Client: The target is a phosphate ABC transporter substrate-binding protein from Methylomonas: MLWLDTGTAQPRIAVIVHPDSSFTDLSQKQVVDIYMGRLLSLPNNHIPLPLDQQGGSPLREHFYETLTEKPLAQINAYWARLMFSGRATPPRMLPDSFSVLQAVSQNRDAIGYVEEDKVTAAVRVLFYIE

The starting antibody Fv, with its heavy chain (HC) and light chain (LC) each numbered sequentially, is: VH: QVQLQESGPGLVKPSETLSLTCTVSGFIDRFAKYHWVRQAPGKGLEWLGVIYRKGKTYYNTPFTSRLTISVDTSKNQFSLKLSSVTAADTAVYYCARDKNTNLTHWGQGTLVTVSS VL: EIVLTQSPDFQSVTPKEKVTITCRASQSIGFSLHWYQQKPDQSPKLLIKHFNYRESGIPSRFSGSGSGTDFTLTINSLEAEDAATYYCQQFRRYPYTFGQGTKLEIK

Predicted structure:
Amino acid sequence: MLWLDTGTAQPRIAVIVHPDSSFTDLSQKQVVDIYMGRLLSLPNNHIPLPLDQQGGSPLREHFYETLTEKPLAQINAYWARLMFSGRATPPRMLPDSFSVLQAVSQNRDAIGYVEEDKVTAAVRVLFYIE
Amino acid sequence: QVQLQESGPGLVKPSETLSLTCTVSGFIDRFAKYHWVRQAPGKGLEWLGVIYRKGKTYYNTPFTSRLTISVDTSKNQFSLKLSSVTAADTAVYYCARDKNTNLTHWGQGTLVTVSS
Amino acid sequence: EIVLTQSPDFQSVTPKEKVTITCRASQSIGFSLHWYQQKPDQSPKLLIKHFNYRESGIPSRFSGSGSGTDFTLTINSLEAEDAATYYCQQFRRYPYTFGQGTKLEIK
Repeated sequence: MLWLDTGTAQPRIAVIVHPDSSFTDLSQKQVVDIYMGRLLSLPNNHIPLPLDQQGGSPLREHFYETLTEKPLAQINAYWARLMFSGRATPPRMLPDSFSVLQAVSQNRDAIGYVEEDKVTAAVRVLFYIE
Repeated sequence: QVQLQESGPGLVKPSETLSLTCTVSGFIDRFAKYHWVRQAPGKGLEWLGVIYRKGKTYYNTPFTSRLTISVDTSKNQFSLKLSSVTAADTAVYYCARDKNTNLTHWGQGTLVTVSS
Repeated sequence: EIVLTQSPDFQSVTPKEKVTITCRASQSIGFSLHWYQQKPDQSPKLLIKHFNYRESGIPSRFSGSGSGTDFTLTINSLEAEDAATYYCQQFRRYPYTFGQGTKLEIK
């Protein structure tokens, strides 16, 4: 059920990095470009490792549709073309948010996204997506 | 690089509509959201509402019947209208840009006095 | 609505001393809290974002901690320019809310 004008609770997505990450202040545009394979390295030679939720996840659908403003089917078609041509490697899929949290907490170059309610102090939130 | 500037009348009569405009210099990206916050003299900060670039709004509960926030992306402006004002609406009004869930850029604020 | 209660409302502090300001939320907000500094006749300035990350350009004497309902802003060695009013702000849910403020003055 979509809440309009009342500001009731809506699930948010937390975009997360390692607490010691060198990705100090990535913008939402930079995160989009990382996940779409358009931005492969950051200043100071840091190479982000974008982590993805599994296909079919409502969280993944919400993440891509909100950040790109395109239907998920277009995102999937975009990646199919890039993978077929060998031009880019898609974000690594993990099976669930627990796995994403573990990977981010253990790898200072990782970027992931999880439900807001699953955030712990073992990760740093860059921003929330509504 | 982003700067915000509030503008509008500094004096409004009771029962009339307070109308303010915030002009954003610099680039407006599609992720930015814009808030209005006010501060009565000698008092704390009070959040009024937010507008998204595409026009979706959320208002603080006491203001839902009186407050309208709107955006004109072609002019890089967003506006506040508060109807049926009383002396209790006398405050400095700030606009602020929400980037990455943070209110990082604030206007200088404009005092609006509600007086006969 | 999530109510934020700060403590103390006012404190007069000797330079170089440690200052602690607390913010308590009426319900859990996870980590969704910012701290702002406001000097007289100025706009609020973002100080600490996402409970414990200093905004760019903020001196290292400022730090934040906490989670859930209890949060703390610490100024480890107060300087004269830190005389200001400090506000916490939750961004867990609309409506966004601020604490009532803590005014710091220098003795």

Consultant: All structures and binding outcomes here are computed predictions that only experiments could confirm.

Client: How does the first trial, HC T101N/LC G30F, fare?

Consultant: It ranks higher than the start and becomes the current lead. HC N101, like the threonine, lies against target Y128 and hydrogen-bonds to its backbone. LC F30 reaches target D117, where glycine has no stable contact. The added surface may help, though neither change is tested alone.

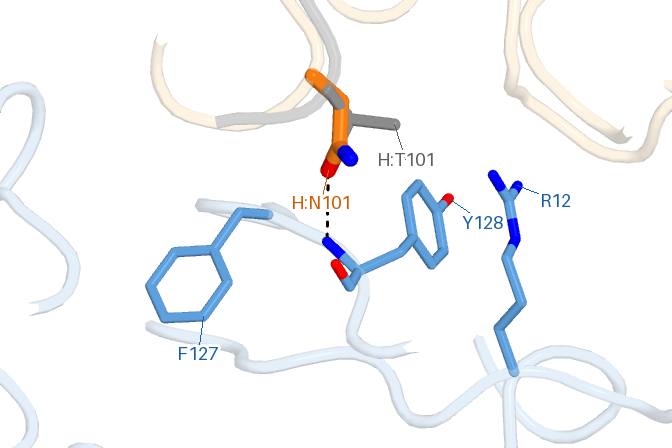
HC T101N with target R12, F127 and Y128, showing the old side chain in gray, the new in orange and target residues in blue. The close-ups each come from a single predicted structure, whose polar contacts are dashed; some don't hold up in repeat predictions, and the text doesn't count them.

Client: What about HC F31S/LC R92T?

Consultant: Predicted binding is far weaker. In the current lead, HC F31 rests on target Q28, K29 and L67, while LC R92 forms a salt bridge with target E116. Small polar residues would plausibly give up both interactions, but the variant cannot be placed reliably, so its contacts are unknown.

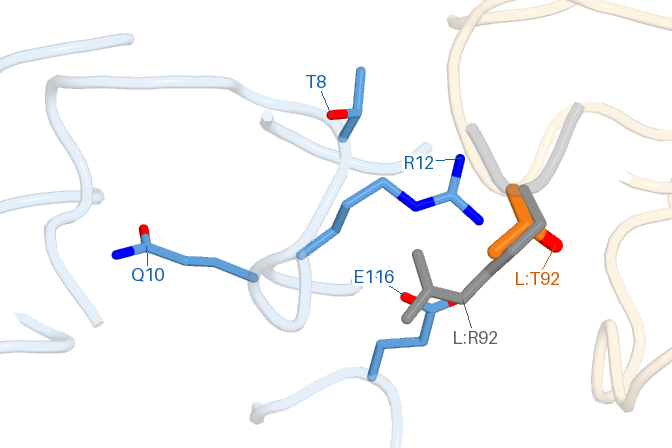
LC R92T overlaid on the earlier design's pose, with target R12 and E116.

Client: And LC F31L/Y53Q?

Consultant: This pair comes out ahead in the prediction and is carried forward. LC Y53 only leans on target R124, whereas glutamine keeps that contact and adds hydrogen bonds to target R124 and the V125 backbone. An amide suits exposed strand backbone, which may explain the gain. Meanwhile, LC L31 gives up most of the phenylalanine's contact with target V119 and T120.

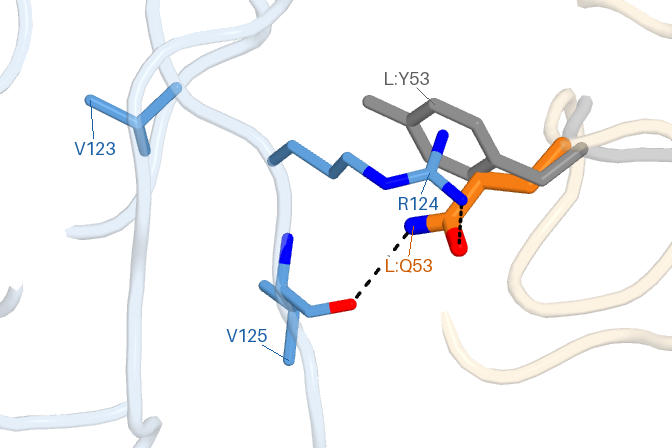
LC Y53Q with target V123, R124 and V125.

Client: What happens with LC H50W/R92H?

Consultant: It ranks far lower than the current lead. LC H50 normally sits against target Y128, where tryptophan may be too bulky. A mostly neutral histidine is also unlikely to replace the salt bridge from LC R92 to target E116. Both ideas are inferences, since no dependable model of this complex emerges.

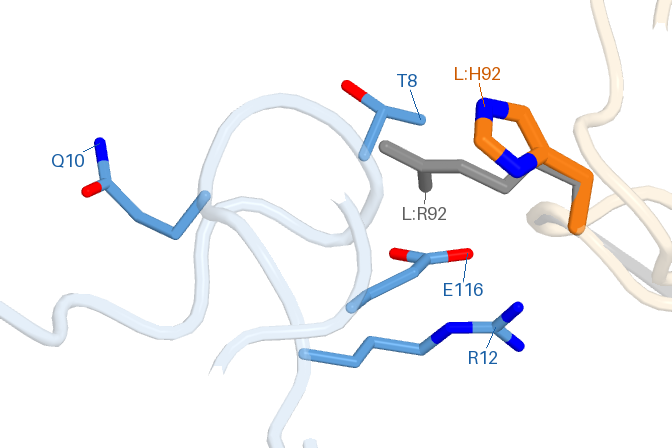
LC R92H overlaid on the earlier design's pose, with target R12 and E116.

Client: How does HC K99Q/LC R54L do?

Consultant: Predicted affinity is about the same, so the current lead stays. HC position 99 trades a glancing contact with target D25 for one with S27, and LC position 54 has no lasting contact in either form.

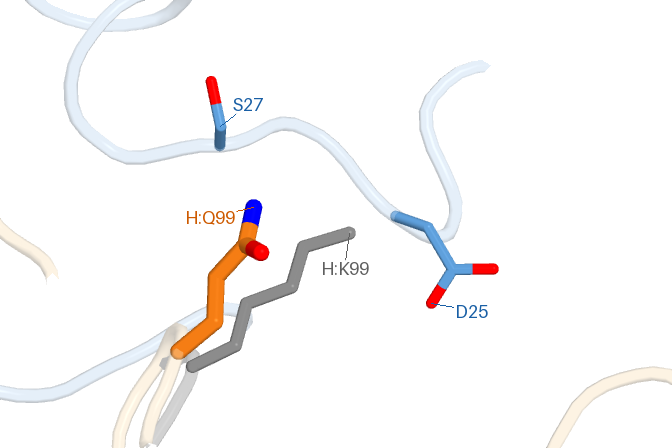
HC K99Q with target D25 and S27.

Client: And HC R53H/L103M?

Consultant: The ranking hardly moves, and neither change is kept. Neither original residue engages the target steadily. HC H53 only grazes target E69, and HC M103 adds no contact.

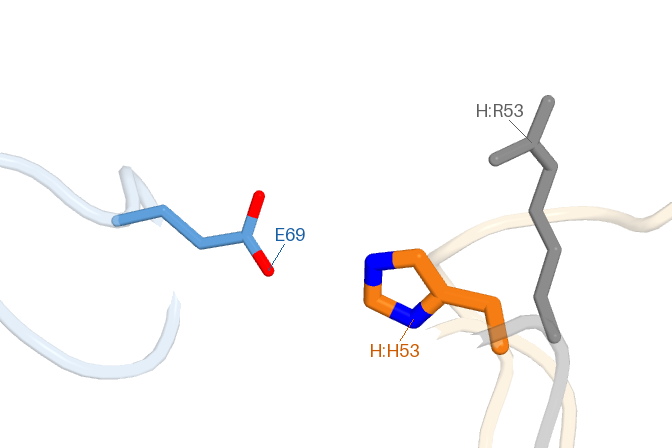
HC R53H with target E69.

Client: What does LC H50Y/F91W give?

Consultant: It falls far behind in the prediction. Both larger rings keep their contact with target Y128, with LC Y50 also reaching target V125 and F127, and LC W91 leaning on target R12. However, hydrogen bonds disappear between HC N100 and target L26, and between LC S32 and target R12. The extra bulk may shift the binder enough to spoil neighboring interactions.

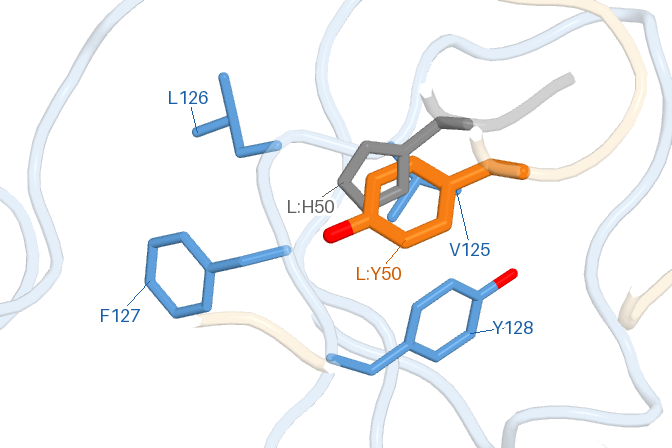
LC H50Y with target V125, L126, F127 and Y128.

Client: How about LC Q53E/Y94S?

Consultant: Predicted affinity is lower. LC E53 gains a salt bridge with target R124 but loses glutamine's hydrogen bonds, including the one to the target's V125 backbone. Glutamate cannot donate a hydrogen bond, so the amide may be worth more here than a matching charge. LC position 94 has no steady contact before or after.

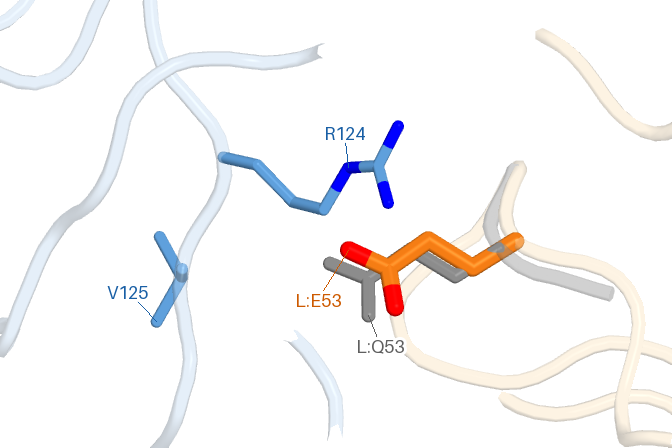
LC Q53E with target R124 and V125.

Client: Where does HC I28S/Y34W land?

Consultant: It ranks about level with the current lead and is set aside. Neither position holds a contact with the target, with the old side chains or the new.

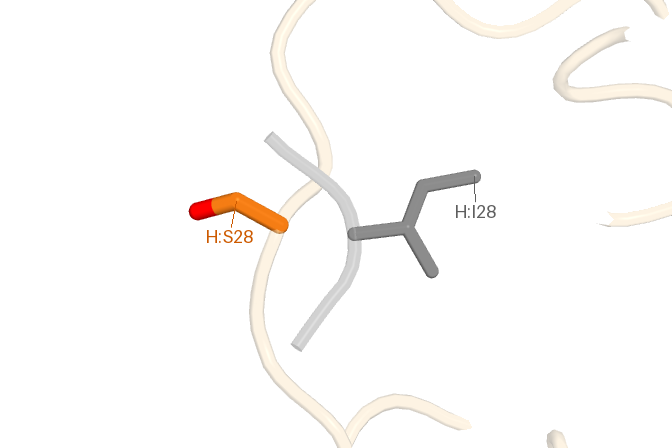
HC I28S, with no target residue near enough to draw.

Client: And the trial of LC F91N/Y94R?

Consultant: Predicted binding is essentially unchanged, so the current lead stands. LC N91 loses the ring's contact with target Y128 and the backbone hydrogen bond to target R12. LC R94 gains a salt bridge with target E130, where the tyrosine has no stable contact. The loss and gain may cancel.

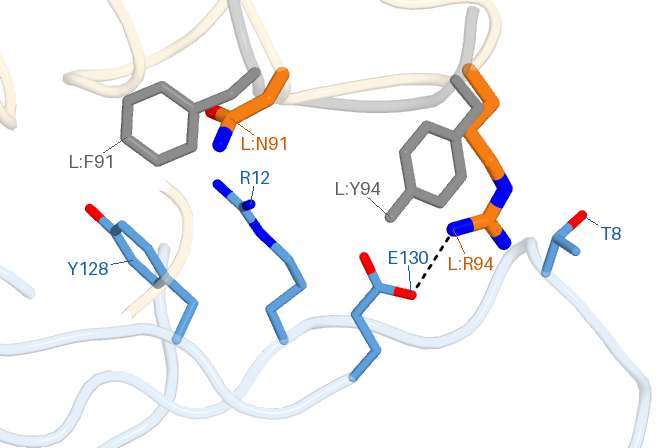
LC F91N/Y94R with target T8, R12, Y128 and E130.

Client: What comes of LC F30R/Y94T?

Consultant: It is roughly a tie in the prediction and is not adopted. LC R30 lies against target E116 and D117 as phenylalanine does, forming no salt bridge despite its charge. This suggests that reach matters more there than aromaticity. LC position 94 stays disengaged.

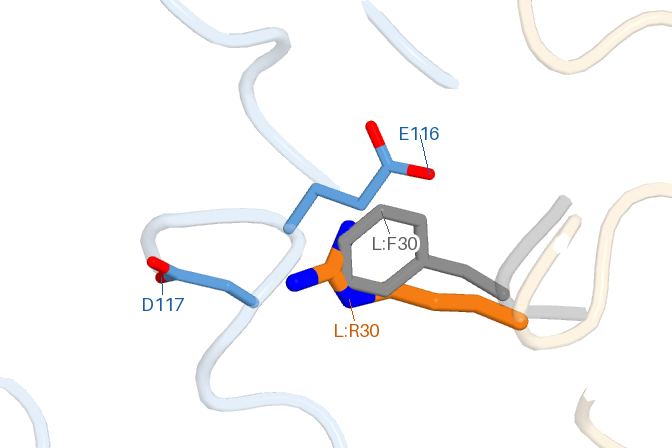
LC F30R with target E116 and D117.

Client: How does LC K49A/Q53D fare?

Consultant: Predicted affinity is much lower. Alanine cannot keep the salt bridge from framework residue LC K49 to target D25. Aspartate is shorter than LC Q53 and lacks the amide that bonds to target R124 and V125. Either loss could matter, but the variant's placement is too uncertain to show new contacts.

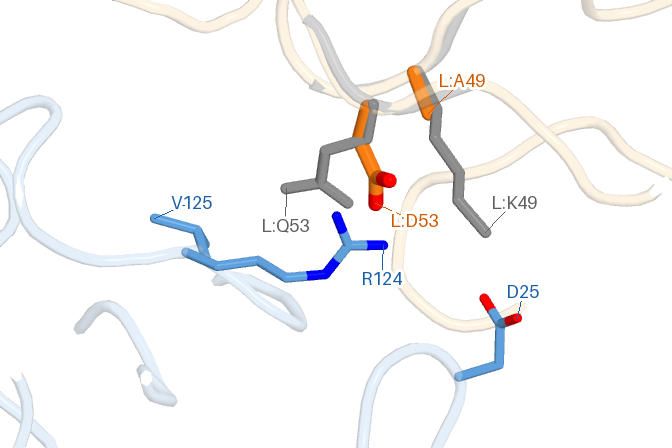
LC K49A/Q53D overlaid on the earlier design's pose, with target D25, R124 and V125.

Client: What about LC F30R/F91H?

Consultant: It ranks about the same, leaving the current lead in place. LC R30 keeps contact with target D117 but not E116. LC H91 preserves the contact with target Y128 and the backbone bond to target R12, and adds a side-chain hydrogen bond to that arginine. A modest polar ring seems acceptable here.

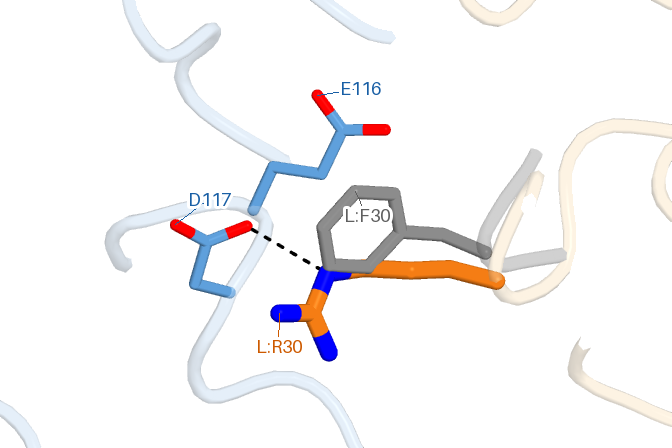
LC F30R with target E116 and D117.

Client: And HC N101Q/LC R93K?

Consultant: There is no clear difference in predicted binding, and the pair is dropped. The longer amide of HC Q101 still bonds to the backbone of target Y128 and also rests against that residue. LC K93 loses only the arginine's faint contact with target G7 and T8.

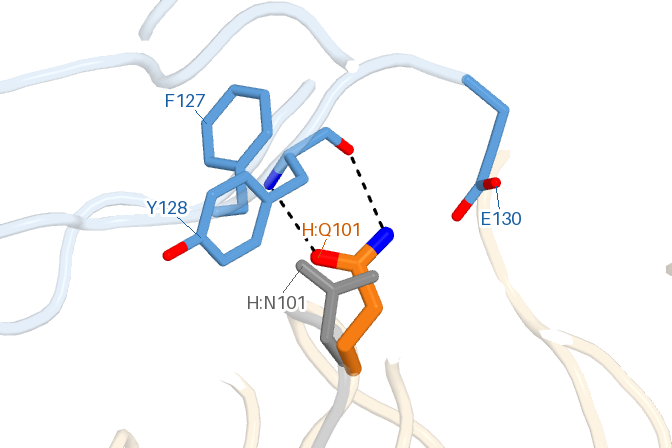
HC N101Q with target F127, Y128 and E130.

Client: What happens with HC Y52K/N102V?

Consultant: Predicted binding is stronger, making this the current lead. HC K52 just brushes target E130, where the tyrosine has no stable contact, and HC position 102 stays uninvolved. Elsewhere, HC K33 gains a salt bridge with target E130, HC N101 settles against target Y128, and LC H50 bonds to the target's L126 backbone. The benefit may be indirect, since the changed residues' own contacts do not explain it.

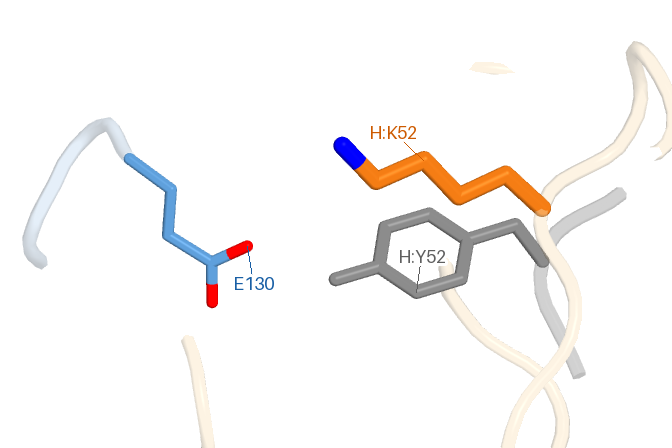
HC Y52K with target E130.

Client: How about HC N100R/LC R92P?

Consultant: That trial ranks far lower. HC R100 keeps the asparagine's contacts with target L26 and F127 and adds a salt bridge with target D25. LC P92 contacts target R12 but loses the salt bridge to E116. That loss, or proline's constraint on the loop, is a plausible cause, though the bulkier HC R100 may contribute.

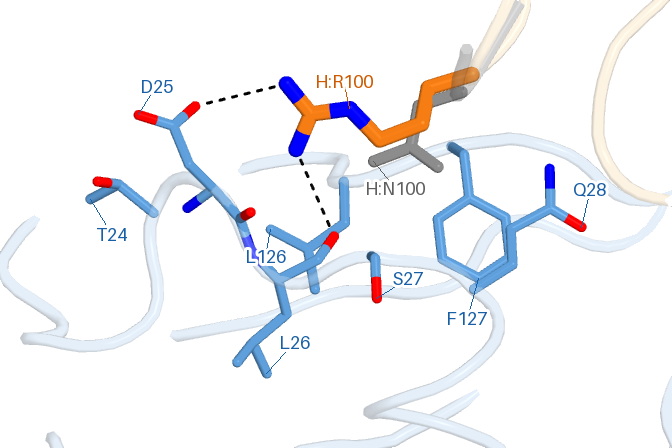
HC N100R with target D25, L26 and F127.

Client: And HC Y58E/T104V?

Consultant: Predicted affinity holds about steady, so the current lead remains. HC E58 loses the tyrosine's light touch on target D5 and G7, and HC position 104 has no stable contact either way. The salt bridge to target E69 passes from HC K54 to HC R53, perhaps an even exchange.

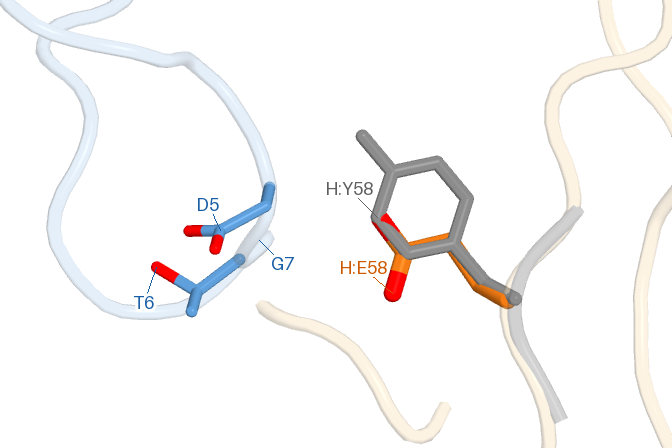
HC Y58E with target D5, T6 and G7.

Client: Which design is best overall?

Consultant: The one carrying HC Y52K/T101N/N102V and LC G30F/F31L/Y53Q, which ranks far higher than the start and has a confidently predicted interface: VH: QVQLQESGPGLVKPSETLSLTCTVSGFIDRFAKYHWVRQAPGKGLEWLGVIKRKGKTYYNTPFTSRLTISVDTSKNQFSLKLSSVTAADTAVYYCARDKNNVLTHWGQGTLVTVSS VL: EIVLTQSPDFQSVTPKEKVTITCRASQSIFLSLHWYQQKPDQSPKLLIKHFNQRESGIPSRFSGSGSGTDFTLTINSLEAEDAATYYCQQFRRYPYTFGQGTKLEIK

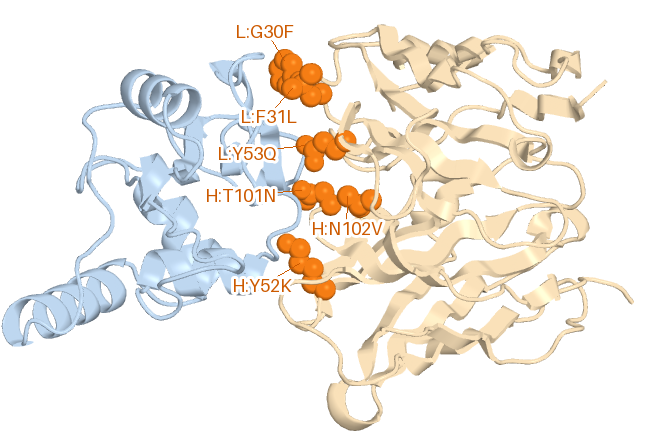
The whole final complex, with the target pale blue, the binder pale orange and side chains that differ from the start as orange spheres.

Client: What does this target want from a binder?

Consultant: The predictions favor hydrogen bonds to the target's backbone: LC Q53 to V125, LC H50 to L126, HC N101 to Y128 and HC N100 to L26. Amides suit this role, with either asparagine or glutamine serving at HC position 101.

They also favor positive side chains facing the target's acidic residues: LC R92 at E116, LC K49 at D25, HC R30 and K54 at E69, and HC K33 at E130. Moderate rings supply packing, with HC F31 on the target helix around Q28 and K29, and LC H50 and F91 on target Y128. LC position 30 accepts phenylalanine or arginine against target D117.

The predictions argue against replacing LC R92, enlarging LC H50 or putting an acid at LC position 53, and more tentatively against shrinking HC F31 or LC K49. All these warnings come from paired changes, so individual blame is uncertain. Overall, the predictions favor preserving the backbone hydrogen bonds and central salt bridges over adding bulk or charge at their expense.